A minibinder for a MarR family regulator

The target was a MarR family winged helix-turn-helix transcriptional regulator from Lacticaseibacillus. Its binding site combined helices and loops, with amide and aliphatic side chains flanked by lysines.

Target sequence: MNLGEDDQIVDKIFQVSQSEKNVIHRQLKTFGLNAIQARALNFIADHPGTIQKSLSEHLGKPGATTTNILKVLETSGLIVRRVQETNERQKQLYLSPAGQETAAAVRQIFIEMENRIRSLLAKNEQDLLLRLLDQVQAGLANAQ

Starting binder, 72 residues: MSAEEKLEEFLEKIEEKNPDDPEEVEQLREIVEEGGFFSDEDEAEVVLQVYGFSPEEVERLAEELVAVGREM

Predicted structure:
Amino acid sequence: MNLGEDDQIVDKIFQVSQSEKNVIHRQLKTFGLNAIQARALNFIADHPGTIQKSLSEHLGKPGATTTNILKVLETSGLIVRRVQETNERQKQLYLSPAGQETAAAVRQIFIEMENRIRSLLAKNEQDLLLRLLDQVQAGLANAQ
Amino acid sequence: MSAEEKLEEFLEKIEEKNPDDPEEVEQLREIVEEGGFFSDEDEAEVVLQVYGFSPEEVERLAEELVAVGREM
């Protein structure tokens, strides 16, 4: 996206975000995943036994989208669904052993991205960047 | 080809791949009509994967479907 001038903060935030997305996307493809599938896998890794509704809330996506994500993950052998004895309609989500390995690899991709970004900056610049981004994010979220 | 014609062609391919599951095709039609996967390539890719498109098709078609969604 180009809003006209290279010096605009809006443009720079967008460009950095796209650069990160492109790097991560290429690395995730080596595991047959895209970014939203990786986010879903990691959420289940952090919340074994979670349900689809909680995953949809985490992803910020409608239930139908989440259903399709789960179908892909299940077909890929990365998750399993289990029905509780209480006969609940909502199946609980767990990683398979292959899913556990993949989630660990996905986590390493994000750790490597963080380390790569930090290596581009001096320590004081890292701290300043975090504070400035937090300030901007808080201001935009708190338009209450 | 118009955005609507591309969408119909895509839906026809989905029906061909899933002739025995009309409920899934109808669910996808609802998502498409609401613009659910046309605004995000990751969502378009997921849908294409569910319906058995090849990796090459997924990469090519996901961009096209997002473009269609923007026009609708």

All structures and binding outcomes described here were predicted by computation, and none was measured.

The starting binder engaged the target mainly through helix 3. Its V46 lay against target Q37, N68 and I69, while its D42, E45 and Q49 made hydrogen bonds to the target segment from N34 to Q37. Binder D40 and E43 formed salt bridges with target K61, and binder E59 formed one with target K29. Each variant was compared with the best design up to that point, called the parent sequence.

V50L, in helix 3, appeared to have no effect on predicted binding. Valine rested against target N68 and K71, and the longer leucine also reached V72, while binder E45 gained a salt bridge to target K29. The added contacts brought no evident benefit, and valine stayed.

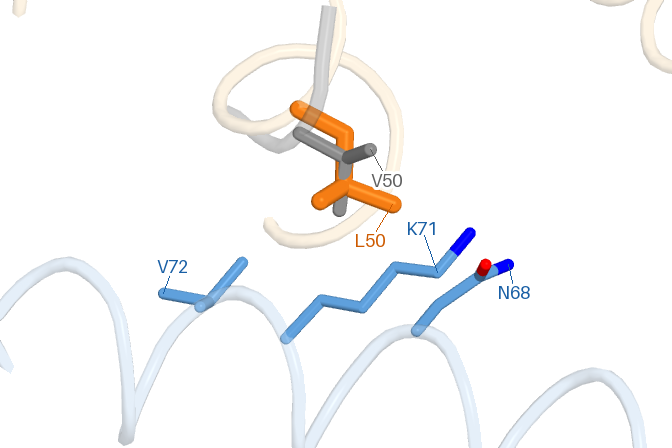
V50L beside target N68, K71 and V72, with the old side chain in gray, the new one in orange and target residues in blue. Here and below, any dashes link polar atoms that lie close in one sampled model; the discussion ignores those that don't recur across predictions.

Compared with the parent sequence, the binder carrying E30R showed no change in predicted affinity. This helix 2 position made no steady contact with the target with either charge, and the mutation was not kept.

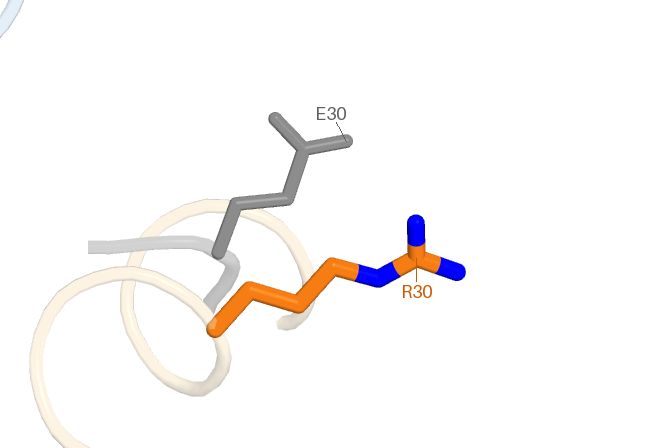
E30R, with no target residue near enough to be drawn.

Predicted affinity following E45H turned out far lower. The glutamate in helix 3 had been hydrogen-bonded to target N34, and with histidine the binder could not be placed reliably on the target. A largely neutral ring probably substituted poorly for the flexible carboxylate, and glutamate was retained.

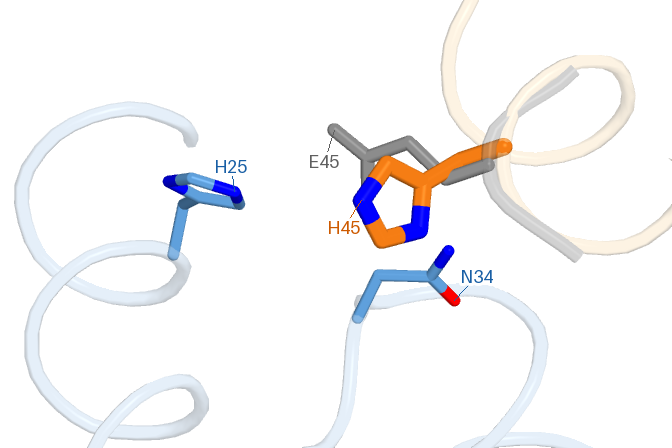
E45H with target H25 and N34.

D40E seemed neutral for modelled binding. The aspartate, in the loop before helix 3, formed a salt bridge with target K61, whereas the longer glutamate only grazed that lysine. The bridge may have been dispensable because binder E43 also paired with K61. The parent sequence stood.

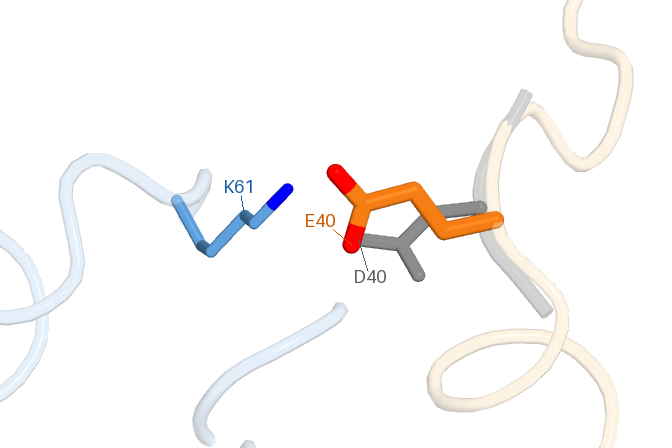
D40E with target K61.

V46A appeared to impair predicted binding severely. Valine had fitted against target Q37, N68 and I69, and the alanine variant had no dependable binding orientation. A lone methyl group was probably too small to fill this central space, and the variant was dropped.

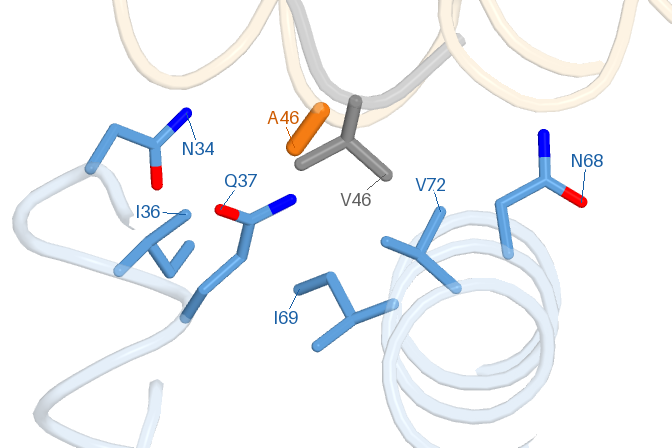
V46A with target N34, I36, Q37, N68, I69 and V72.

Relative to the parent sequence, E24A+F37Y+V46T showed a gain in predicted affinity and was carried forward. Threonine, branched like valine, kept the packing against target N68 and I69 and added hydrogen bonds to N34 and Q37. E24A in helix 2 removed a glancing contact with target K71, and neither aromatic residue at binder loop position 37 steadily touched the target. A hydroxyl among the target's amides offered a plausible explanation, but no variant separated the three mutations.

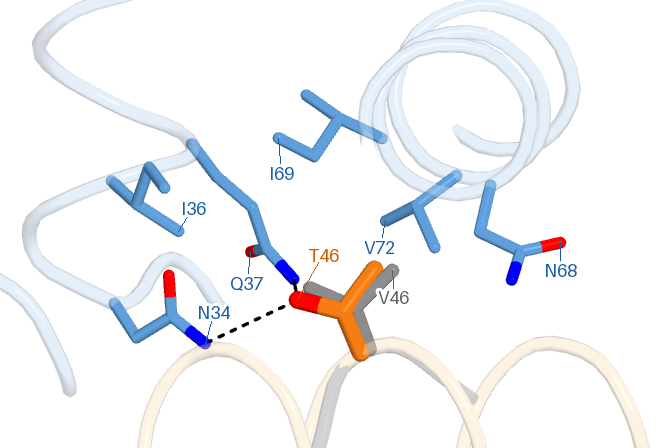
V46T with target N34, I36, Q37, N68, I69 and V72.

Computed affinity after E45K came out lower, and the mutation was discarded. Lysine only brushed target H25 and N34, giving up glutamate's hydrogen bond to N34. Binder D42 also lost its bond to the backbone of target I36, suggesting that the charge reversal disturbed neighbouring contacts.

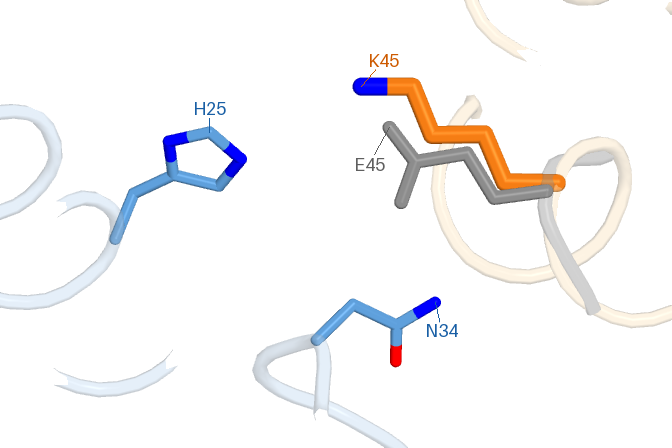
E45K with target H25 and N34.

Q49A seemed to hurt predicted binding badly. The glutamine in helix 3 had made a hydrogen bond to target Q37 and leaned on V72; with alanine, no convincing complex emerged. Its reach and its amide may both have mattered, and it was retained.

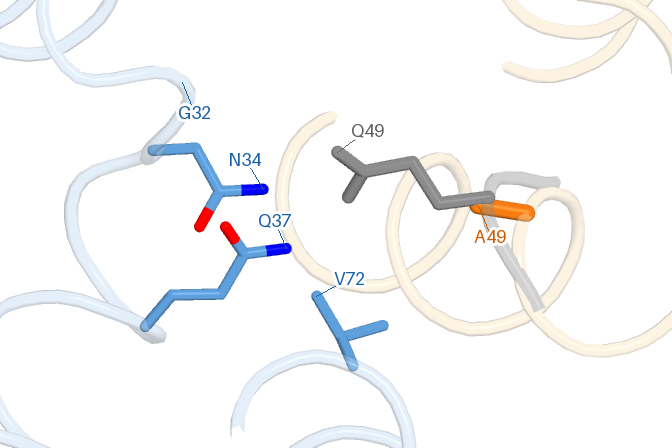
Q49A with target G32, N34, Q37 and V72.

E30R, now made in the triple mutant, appeared to improve predicted binding and entered the parent sequence. Again neither residue held a contact with the target, so the contacts did not explain why a previously neutral mutation helped in this background.

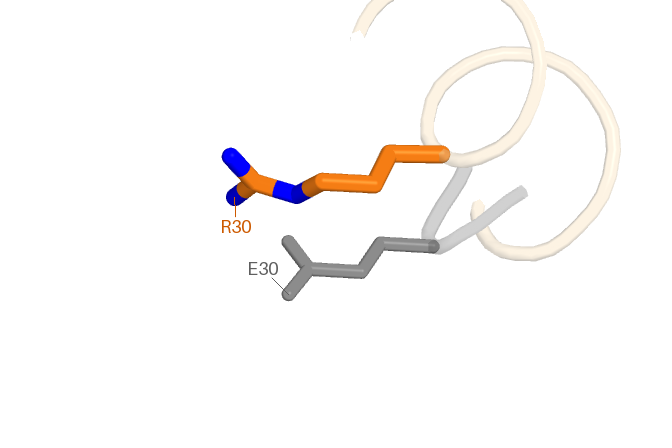
E30R, with the old binder laid onto the new pose and no target residue within drawing range.

Against the parent sequence, the binder carrying S39V showed higher computed affinity and was adopted. Neither serine nor valine at this loop position engaged the target, but binder Q27 gained a hydrogen bond to target N68, and binder F38 settled against target F14. The effect may have been indirect, through the shape of the loop.

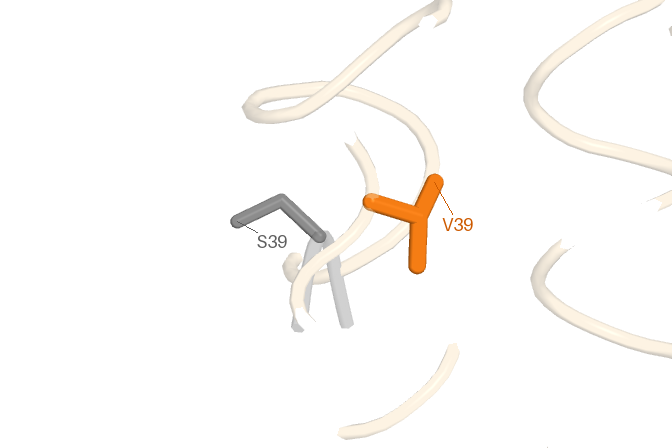
S39V, with no target residue close enough to be shown.

Predicted affinity following F38E+E43W+R70I turned out far lower. Binder F38 in the loop and R70 in helix 4 had both lain against target F14, and neither replacement did. E38 instead paired with target K61 and touched P62, while W43 in helix 3 kept contact with target T65 but lost glutamate's salt bridge to K61. The binder shifted, and its Q27 and D42 lost hydrogen bonds to target N68 and the A35 backbone, respectively. The new salt bridge apparently could not offset these losses, though no single mutation could be blamed. None was kept.

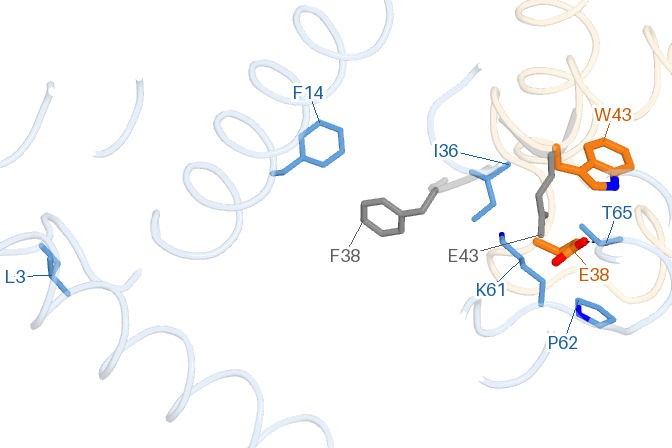
E43W and F38E with target L3, F14, I36, K61, P62 and T65.

T46N seemed to weaken modelled binding. Asparagine preserved the hydrogen bonds to target N34 and Q37 but lost the packing against N68 and I69, and binder D42 lost contact with target A35. Together with the alanine result, this suggested that the position needed the compact, branched shape shared by valine and threonine. Threonine stayed.

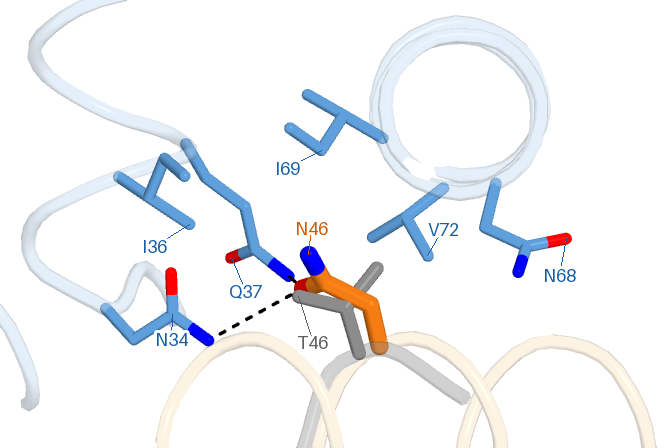
T46N with target N34, I36, Q37, N68, I69 and V72.

A44V appeared to strengthen predicted binding and was carried forward. Neither residue at this helix 3 position made steady target contact, yet binder F38 now reached target V10, and binder D40 formed a salt bridge with target K21. In exchange, binder D42 and Q49 lost packing against target A35 and V72, respectively, and binder T46 lost its hydrogen bond to target N34. The larger side chain may have adjusted how the helix and loop were seated.

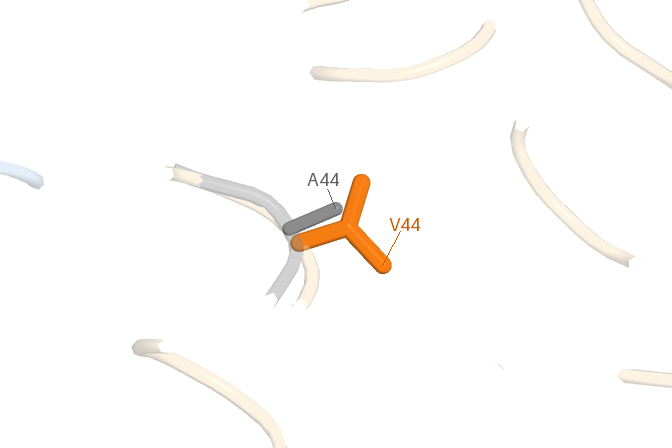
A44V, with no target residue near enough to appear.

Compared with the parent sequence, E45R showed a loss of predicted affinity and was set aside. Arginine traded the bond to target N34 for packing and a hydrogen bond with target H25. Binder E59 also switched to H25, abandoning target K29, and binder D42 lost its bond to the target I36 backbone. Although binder T46 regained its bond to N34, the rearranged network seemed a poorer fit.

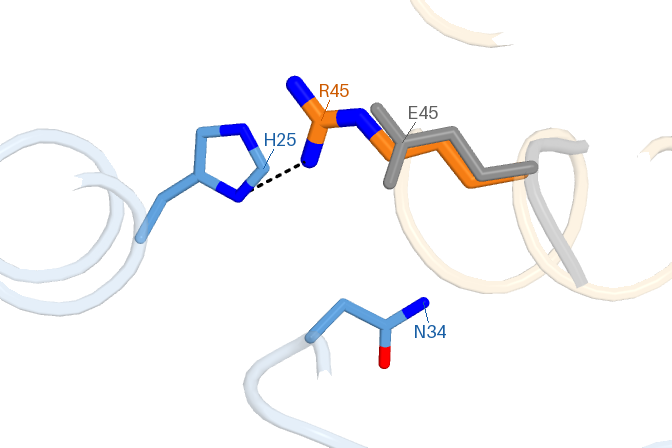
E45R with target H25 and N34.

Computed affinity after E45L proved far lower. Leucine, whose side chain cannot form hydrogen bonds, scarcely met target N34, and new bonds from binder D42 to target H25 and from binder T46 to N34 did not compensate. Glutamate stayed, its carboxylate probably suiting the N34 amide better than any replacement tried.

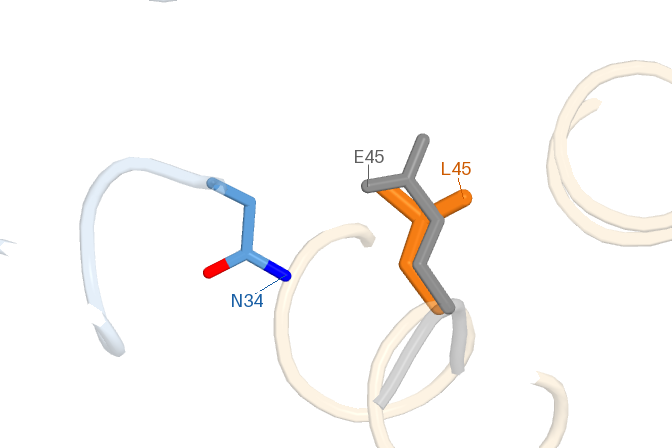
E45L with target N34.

E59D, in helix 4, seemed to leave predicted binding unchanged. The shorter aspartate maintained the salt bridge with target K29, and binder T46 recovered its bond to target N34. Charge may have mattered more than length here, and the parent sequence was retained.

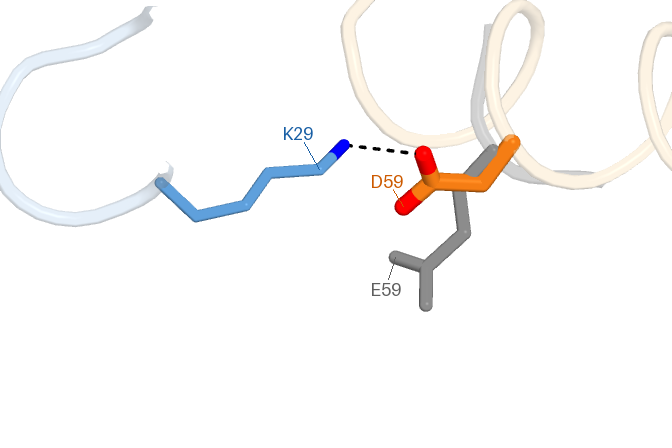
E59D with target K29.

The reversion V39S appeared to make no difference to predicted binding. Neither loop residue steadily contacted the target, although binder Q49 regained its packing against target V72. Valine's earlier advantage was no longer evident, perhaps because A44V now supported a similar arrangement, but valine remained in place.

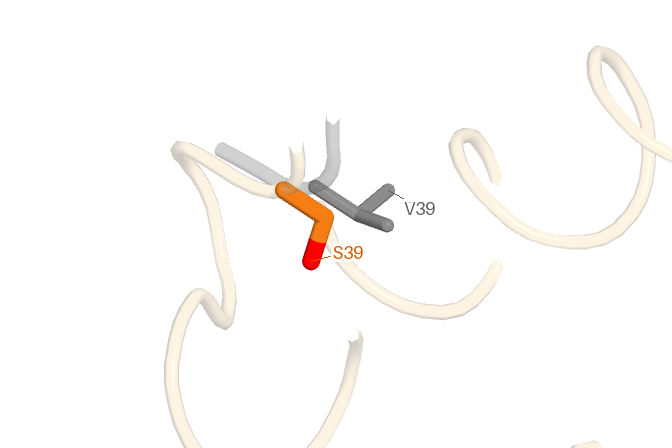
V39S, with no target residue close enough to be drawn.

The best design carried E24A+E30R+F37Y+S39V+A44V+V46T. Its interface was modelled with confidence, and it was predicted to bind far better than the starting binder.

Final sequence: MSAEEKLEEFLEKIEEKNPDDPEAVEQLRRIVEEGGYFVDEDEVETVLQVYGFSPEEVERLAEELVAVGREM

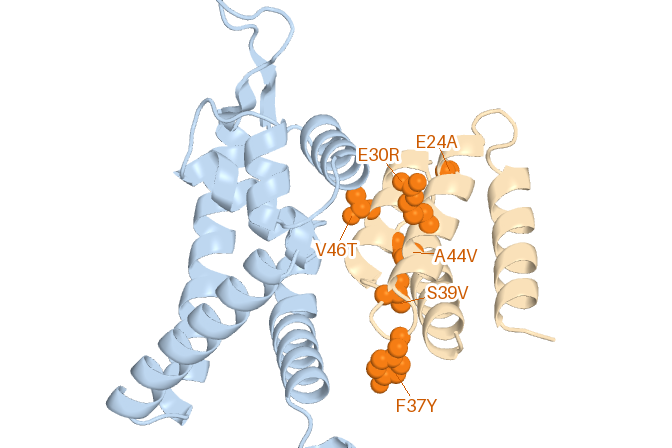
The final complex, with the target in pale blue, the binder in pale orange and side chains that differ from the start as orange spheres.

The predictions favored an interface carried by binder helix 3: glutamate at 45 to bond with target N34, glutamine at 49 to bond with target Q37, and a small branched residue at 46, threonine in the best design, to fit against target N68 and I69. Binder D42 held the target backbone at A35 and I36, and position 50 accepted valine or leucine. Around this core, acidic binder residues at 40, 42, 43 and 59 met target K21, K29 and K61, with either acid tolerated at 40 and 59, while aromatic binder residues at 37 and 38 covered the patch formed by target V10 and F14. Binder V44, and in some backgrounds R30 and V39, helped predicted binding without steady target contact. The predictions disfavored replacing E45 with histidine, a basic residue or leucine, trimming position 46 or 49 to alanine, sacrificing packing at 46, and giving up the F14 packing together with the E43 salt bridge.